Researcher: The target is a BRO family protein from Endozoicomonas, and the binder is a 64-residue minibinder.
Target sequence: MTVFVNVENPAYGTFRLAVMSLQTGEVYYEAKPIIKALGYPDAEKVFEQLCSSGIHLQVNDEYISVIPDSDVRRLVSHSSESDARHFSQWLLKDARRSALNQMRKLNRF
Starting binder sequence: KANMLIDLGHGVLIYVSRESEGILRVKVEIVNDDGRLVRVTVFSIPEEELARVVRRTEEEAREQ

Predicted structure:
């Protein structure tokens, strides 16, 4: 069972997280919105160059690329955006926690 | 507005959105092996009922 959760940030917009395992709490992040939020001009090229652990998921009739924490950190380290670290802290802590909390609600019974 | 998609496998997808405070809109889609949509069910539930609906849907999908 994979759960996709949209998490909103007032400053940066909406990000889709994929909860890959209930037991491990393994989370992946839709790459394209993150790459754009970090100021990169070409999301496909940046994904190919910087997201070495990225995977492709089919979600109904749509294909998305998702990345683990390590690829998010790599994108942040190469970004020239002044708020990239604050964005990363929100994404990897607060957004992640929100997505895992939604999964936990599904398992309460 | 919170949006959630639950992929149960076996072509069963559950879309969840907030309809109003404390009320969720739930859409269950069943897709066959050819990618063809076989069934769509849409209903509204109290927020606290989501876990039960998901568990029941998962159990029904495994029994097919």
């Amino acid at each position: 069972m994979t759960v996709f959760v949209n998490v909103e940030n007032p400053a940066y917009g909406t990000f889709r997280l994929a909860v890959m395992s209930l037991q491990t709490g393994e989370v992946y992040y839709e790459a394209k919105p993150i790459i754009k939020a970090l100021g990169y001009p070409d999301a496909e090229k940046v994904f190919e160059q910087l997201c070495s652990s990225g995977i492709h998921l089919q979600v109904n009739d749509e294909y998305i690329s998702v990345i683990p924490d390590s690829d998010v950190r790599r994108l942040v380290s190469h970004s020239s955006e002044s708020d990239a670290r604050h964005f990363s802290q929100w994404l990897l802590k607060d957004a992640r926690r929100s997505a895992l909390n939604q999964m936990r609600k599904l398992n309460r019974f | 507005k919170a949006n959630m998609l639950i992929d149960l496998g076996h072509g069963v997808l559950i879309y969840v959105s907030r309809e109003s405070e404390g009320i969720l809109r739930v859409k269950v889609e069943i897709v066959n092996d050819d990618g063809r949509l076989v069934r769509v069910t849409v209903f509204s539930i109290p927020e606290e009922e989501l876990a039960r609906v998901v568990r029941r849907t998962e159990e029904e999908a495994r029994e097919q």
Every structure and every verdict on binding here is computed, and nothing has been measured in the laboratory.

Researcher: The first design is K1S/D7Y. Lys1 is in the binder's leading loop and has no steady target contact. Asp7, on the first strand, makes a backbone hydrogen bond to target Thr2. Does K1S/D7Y weaken the interaction between the binder and the target?

Modeller: Yes, the prediction is a much weaker interaction. The binder can no longer be placed reliably on the target, so there are no new contacts to read. Nothing in the old contacts explains so large a loss, and the pair doesn't show which change is responsible. The starting design remains the current lead.

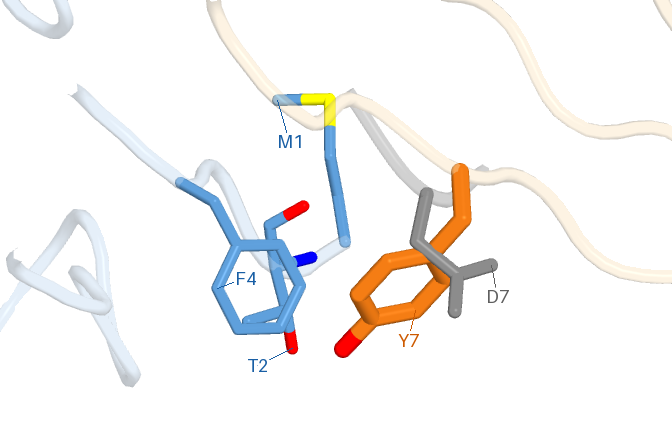
Close-up of D7Y laid onto the earlier design's pose, with target Met1, Thr2 and Phe4; the old side chain is gray, the new one orange and the target's residues blue. Dashes in these pictures mark polar contacts in a single prediction; the text follows the consensus of the predictions, so the two can differ.

Researcher: Next is K1L/N3D, on the starting design. Lys1 still has no steady contact, while Asn3, on the first strand, makes a backbone hydrogen bond to target Asn6 and also packs against it. How is the thermodynamic favourability of binding affected?

Modeller: It is predicted to stay about the same. Leu1 now rests against target Gln102. Asp3 keeps the backbone hydrogen bond to Asn6 but loses the side-chain packing. A small gain and a small loss may simply offset each other. The current lead doesn't change.

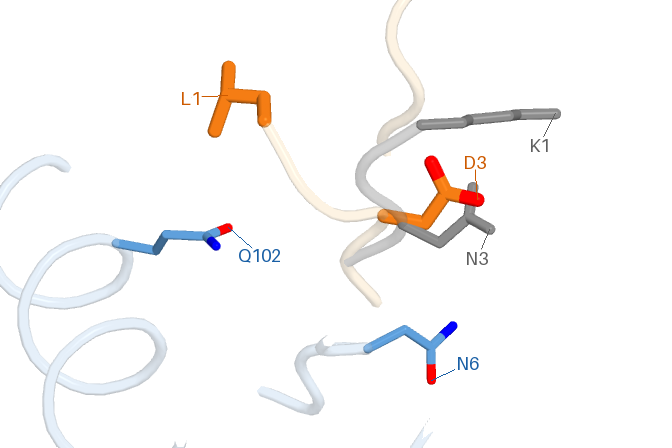
Close-up of N3D and K1L, with target Asn6 and Gln102.

Researcher: Now I6M/E47V/R55I. Ile6, on the first strand, packs against target Met1, Val3 and Leu106. On the helix, Glu47 only grazes target Lys105, and Arg55 lies against target Phe109. How does this design compare with the current lead?

Modeller: It probably underperforms the lead by a wide margin. The predicted complex loses its definition, leaving no dependable contacts for Met6, Val47 or Ile55. One plausible contributor is the loss of Glu47's negative charge near the positive Lys105, but three changes came together and none can be singled out. The lead stays.

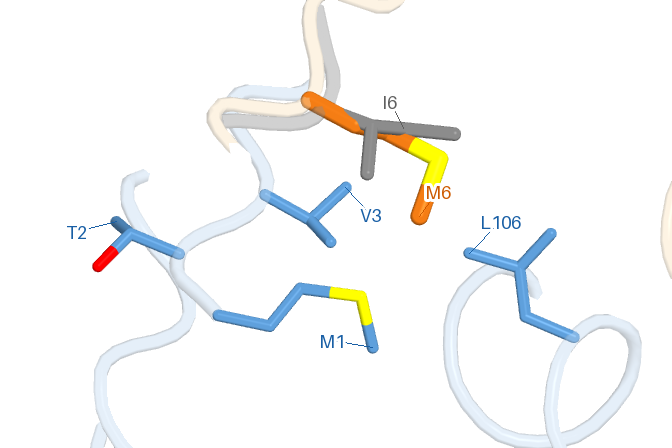
Close-up of I6M laid onto the earlier design's pose, with target Met1, Thr2, Val3 and Leu106.

Researcher: L50R/R55V stays on the helix. Leu50 packs against target Leu106, and Arg55 against target Phe109. What's the effect on binding to the target?

Modeller: Negative, and strongly so by prediction. Neither Arg50 nor Val55 has a trustworthy position against the target. Arg50 would bring a charge to a spot where a nonpolar side chain met nonpolar Leu106, which may be part of the trouble. Val55 could also contribute, and the pair doesn't separate them. The lead is unchanged.

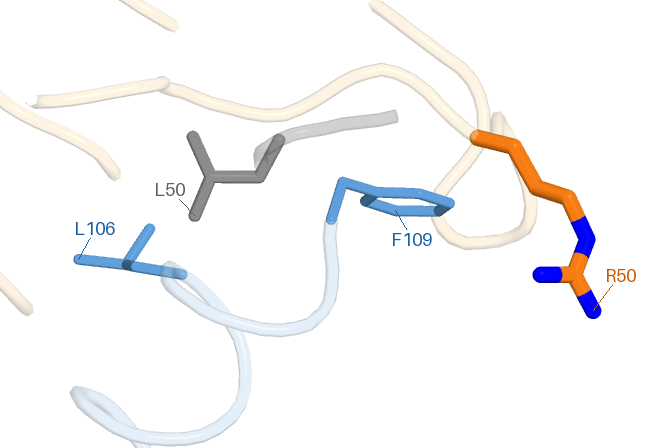
Close-up of L50R laid onto the earlier design's pose, with target Leu106 and Phe109.

Researcher: The next design is L5E/T41E/A51G. Leu5, on the first strand, makes a backbone hydrogen bond to target Phe4 and packs on Phe4 and Val59. Thr41, on the fourth strand, has no steady contact. Ala51, on the helix, packs on target Leu106 and Phe109. Does this design weaken the interaction?

Modeller: No, the interaction is predicted to tighten. Glu5 keeps the backbone hydrogen bond to Phe4, gives up the nonpolar packing, and gains a salt bridge with target Arg16 and a hydrogen bond to target Asn6. Glu41 still touches nothing steadily, and Gly51 has only light contact with Leu106 and Phe109. Binder Asn3 also gains a hydrogen bond to target Gln102. The pairing of opposite charges at Glu5 is a likely contributor, though the three changes aren't separated. This design becomes the current lead.

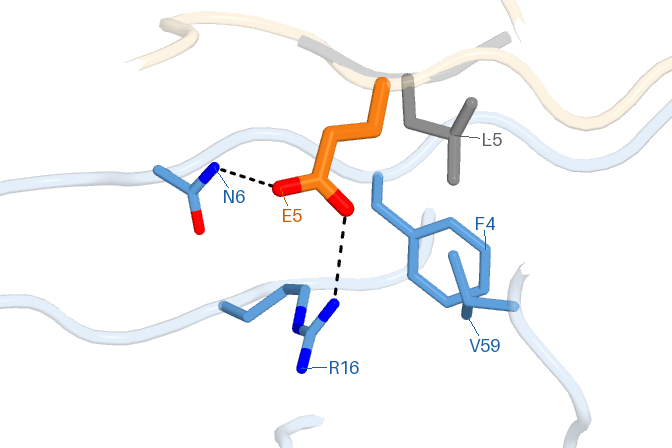
Close-up of L5E, with target Phe4, Asn6, Arg16 and Val59.

Researcher: On that lead, take L50F alone. Leu50 still packs on target Leu106, and phenylalanine is also nonpolar, but larger. How is the favourability of binding affected?

Modeller: It is predicted to go down. Phe50 still packs on Leu106, and binder Met4 picks up target Met103, but binder Ile6 loses its own contact with Leu106. The bulkier ring probably disturbs the packing around it. The lead stays.

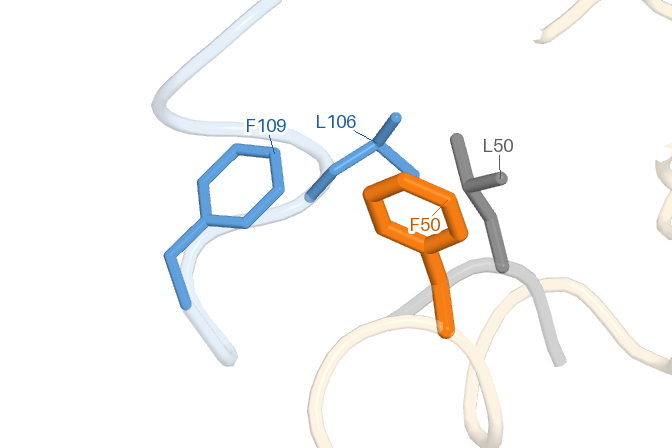
Close-up of L50F, with target Leu106 and Phe109.

Researcher: N3H/R52N comes next. Asn3 has its backbone hydrogen bond to target Asn6 and another hydrogen bond to target Gln102. Arg52, on the helix, makes only slight contact with target Phe109. How does the design compare with the current lead?

Modeller: It probably matches the lead. His3 keeps both hydrogen bonds and adds some packing on Gln102, while Asn52 makes the same slight contact with Phe109. With the main contacts preserved, a neutral prediction is unsurprising. The lead carries on as it was.

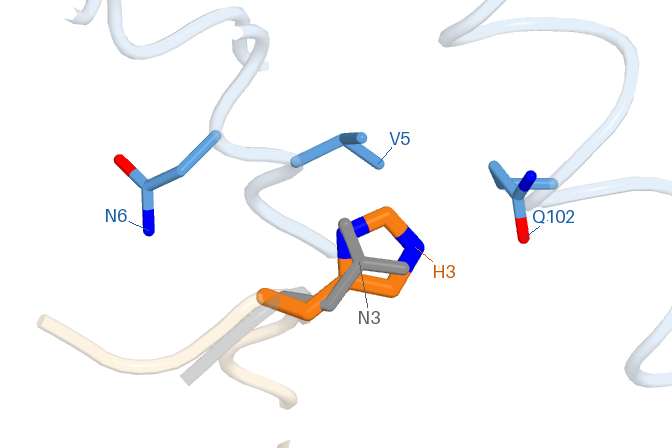
Close-up of N3H, with target Val5, Asn6 and Gln102.

Researcher: I6L is a single change between two nonpolar side chains of equal size. Ile6 packs on target Met1, Val3 and Leu106. What does it do to binding?

Modeller: Negative, with a large predicted loss. Leu6 still packs on Val3 and Leu106 but no longer on Met1. Since size and polarity barely change, the branching of the side chain probably matters here. Even so, one lost contact doesn't fully account for a drop this large. The lead is kept.

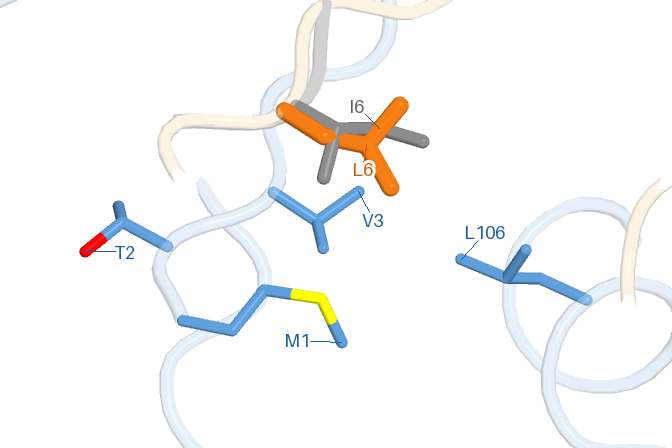
Close-up of I6L, with target Met1, Thr2, Val3 and Leu106.

Researcher: Consider E29G/R55Y. Glu29, on the third strand, lightly touches target Asn60. Arg55 in this lead has only light contact with target Asn107 and Phe109. Does the design weaken the interaction?

Modeller: Yes, by a large margin in the prediction. The modelled interface becomes too uncertain to assign contacts to Gly29 or Tyr55. The light contacts that existed before don't explain the size of the loss, and the two changes can't be told apart. The lead stays.

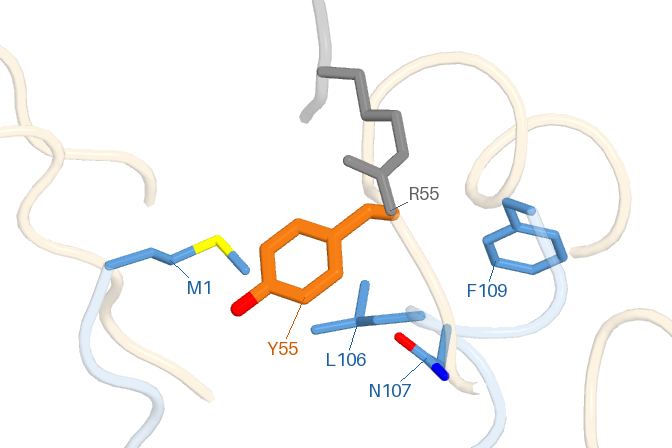
Close-up of R55Y laid onto the earlier design's pose, with target Met1, Leu106, Asn107 and Phe109.

Researcher: D7Y returns, this time without K1S and on a lead that carries Glu5, Glu41 and Gly51. Asp7 makes its backbone hydrogen bond to target Thr2 and nothing more. How is the favourability of binding affected?

Modeller: It is predicted to go up. Tyr7 keeps the backbone hydrogen bond, packs on target Phe4 and Val59, and makes a hydrogen bond to target Arg16. Asn3 loses its hydrogen bond to Gln102 in exchange. The aromatic ring probably helps by covering nonpolar surface that aspartate left untouched. The earlier failure came with a different partner and background, so the two results needn't conflict. This is the new current lead.

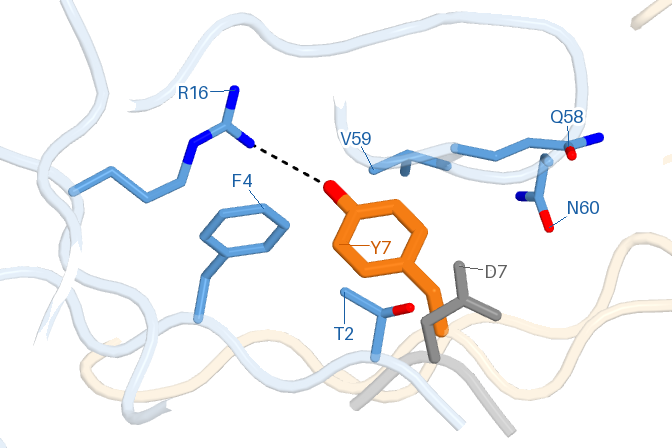
Close-up of D7Y, with target Thr2, Phe4, Arg16, Gln58, Val59 and Asn60.

Researcher: Now R18P/E47D. Arg18, on the second strand, sits close to target Lys105, which has the same charge. Glu47 forms a salt bridge with that lysine. How does this compare with the current lead?

Modeller: It probably outperforms the lead. Pro18 has no steady target contact, while Asp47 keeps the salt bridge with Lys105 and also packs on it. Elsewhere, Lys1 gains a backbone hydrogen bond to target Glu8, Tyr7 packs on target Asn60, and Leu50 packs on Lys105. Removing a positive charge near Lys105 probably eases repulsion, but the shares of the two changes are unknown. This design takes over as the lead.

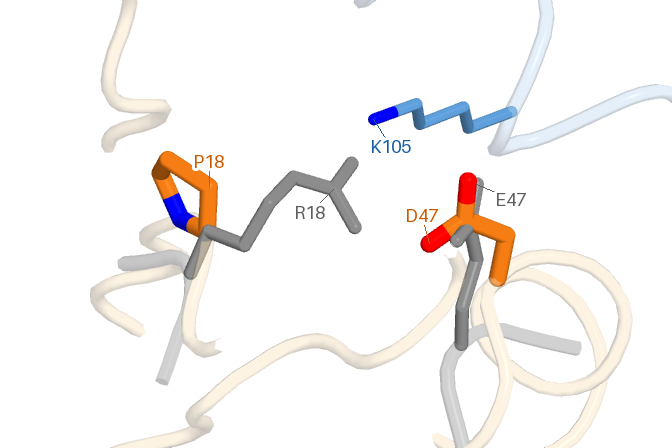
Close-up of E47D and R18P, with target Lys105.

Researcher: A2K is a single change near the start of the first strand, where Ala2 packs on target Gln102. What's the effect on binding?

Modeller: Negative, and the predicted loss is large. Lys2 still packs on Gln102 and adds a hydrogen bond to target Ser98. However, Lys1 loses its backbone hydrogen bond to Glu8, and Asp47 no longer packs on Lys105. The long, charged side chain probably costs more than its new hydrogen bond returns. The lead stays.

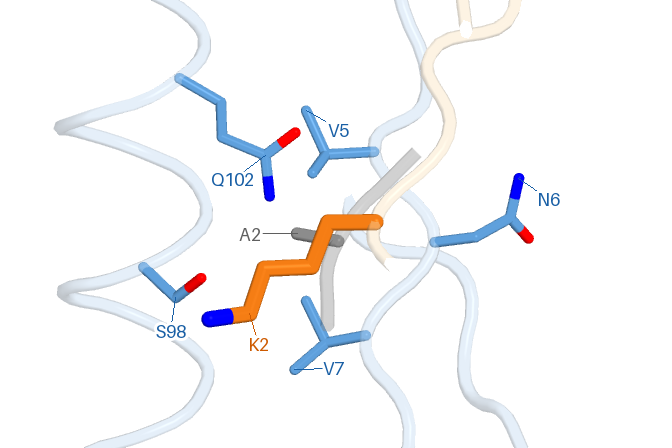
Close-up of A2K, with target Val5, Asn6, Val7, Ser98 and Gln102.

Researcher: E5N/D47S/E48V is next. Glu5 has its backbone hydrogen bond to target Phe4, a hydrogen bond to Asn6 and a salt bridge with Arg16. Asp47 packs on and pairs with target Lys105, and neighbouring Glu48 has no steady contact. Does this weaken the interaction?

Modeller: Yes, the interaction is predicted to be far weaker, with no reliable placement for the three new residues. The design removes both negative charges that were paired with Arg16 and Lys105, which is a reasonable suspect. The changes weren't tried separately, so the blame can't be divided. The lead holds.

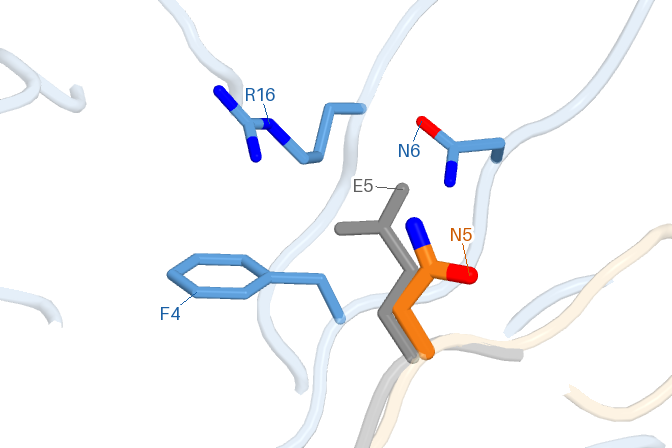
Close-up of E5N laid onto the earlier design's pose, with target Phe4, Asn6 and Arg16.

Researcher: I6D puts a charged residue where Ile6 packs on target Met1 and Val3. How is the favourability of binding affected?

Modeller: It is predicted to go down sharply. The complex is no longer modelled with any certainty, so Asp6 has no contacts to report. A negative charge is probably a poor substitute for a nonpolar side chain facing Met1 and Val3. The lead is unchanged.

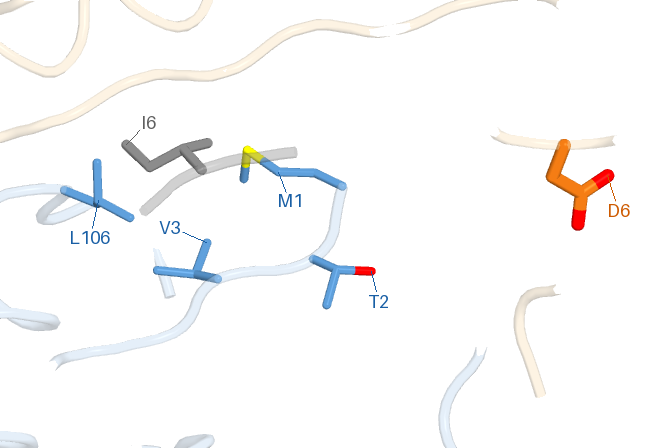
Close-up of I6D laid onto the earlier design's pose, with target Met1, Thr2, Val3 and Leu106.

Researcher: K1S/N3T changes two residues whose listed contacts are backbone hydrogen bonds, Lys1 to target Glu8 and Asn3 to target Asn6. How does it compare with the current lead?

Modeller: It probably outperforms the lead. Ser1 and Thr3 keep exactly those backbone hydrogen bonds and add no new listed contact. The contacts therefore don't explain the gain, nor do they show which change brings it. This design is the new current lead.

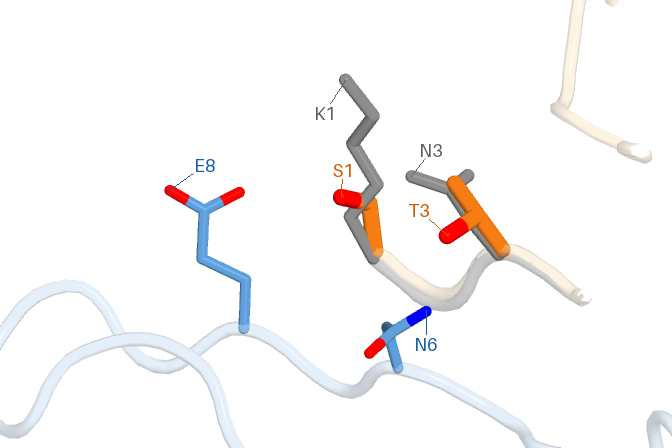
Close-up of K1S and N3T, with target Asn6 and Glu8.

Researcher: Y7D/I30V/E48S puts aspartate back at position 7. Tyr7 makes a backbone hydrogen bond to target Thr2 and packs on Phe4, Val59 and Asn60. Ile30, on the third strand, has no steady contact, and Glu48 only brushes target Arg108. What is the effect on binding?

Modeller: Negative, by prediction. Asp7 keeps the hydrogen bond to Thr2 and gains one to the backbone of Asn60, but the packing of the ring is gone. Val30 and Ser48 behave as their predecessors did. Leu13 now packs on Asn60, while Asp47 loses its salt bridge with Lys105. Losing the aromatic contacts probably hurts, although the other changes may contribute. The lead stays.

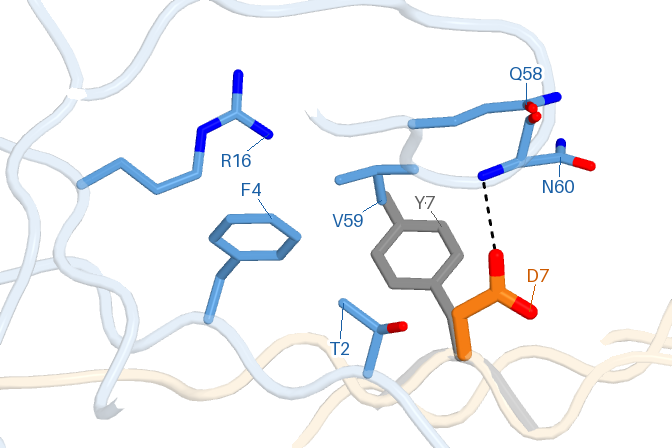
Close-up of Y7D, with target Thr2, Phe4, Arg16, Gln58, Val59 and Asn60.

Researcher: L50E/R52Q/R55Y changes three helix residues. Leu50 packs on target Lys105 and Leu106, Arg52 has no steady contact, and Arg55 packs on target Phe109. Does it weaken the interaction?

Modeller: Yes, the predicted weakening is large, and none of the three new side chains can be placed dependably. Glu50 would set a charge against nonpolar Leu106, which may hurt, but the changes at 52 and 55 came with it. The lead is not replaced.

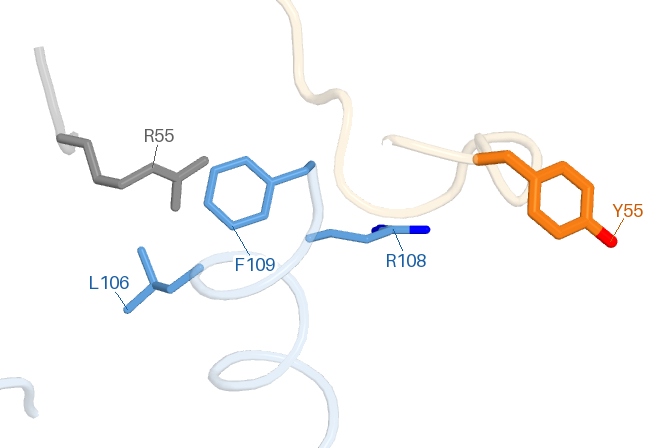
Close-up of R55Y laid onto the earlier design's pose, with target Leu106, Arg108 and Phe109.

Researcher: Which design stands at the end, and how does it differ from the start?

Modeller: The best is the one that introduced K1S/N3T. In full it carries K1S/N3T/L5E/D7Y/R18P/T41E/E47D/A51G, and it is predicted to bind far better than the starting design.
Final binder sequence: SATMEIYLGHGVLIYVSPESEGILRVKVEIVNDDGRLVRVEVFSIPDEELGRVVRRTEEEAREQ

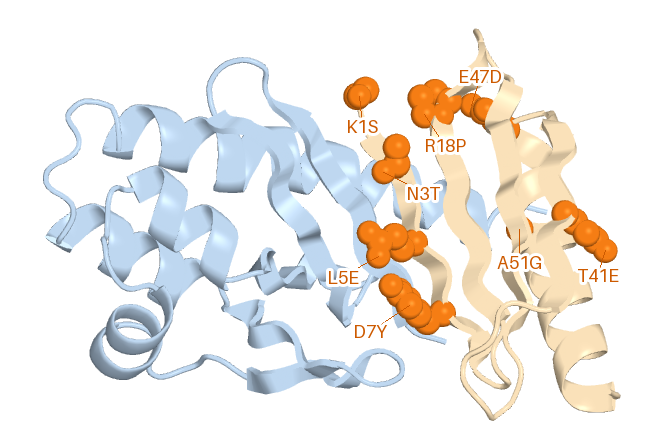
The whole final complex, with the target pale blue, the binder pale orange and the side chains that differ from the start shown as orange spheres.

Researcher: What does this target want from a binder?

Modeller: The predictions favor a first strand that pairs with the target through its backbone, as residues 1, 3, 5 and 7 do with target Glu8, Asn6, Phe4 and Thr2. Positions 1 and 3 tolerate several side chains while doing so. Position 2 suits small alanine, and lysine there is predicted to be costly.

Position 6 is the strictest: keep isoleucine against Met1 and Val3, since leucine and aspartate each fail alone. Position 7 favors tyrosine over aspartate in the later background, with its ring on Phe4, Val59 and Asn60. Position 5 appears to favor glutamate, facing Arg16, although it was only tested alongside other changes.

On the helix, position 50 favors leucine against Leu106. Phenylalanine alone is worse, and designs with arginine or glutamate there do far worse. Position 47 seems to want a negative charge for Lys105, and a positive charge nearby at position 18 is probably best avoided. Keep Arg55 near Phe109 as a precaution: every design that replaces it fares far worse, but always with other changes present.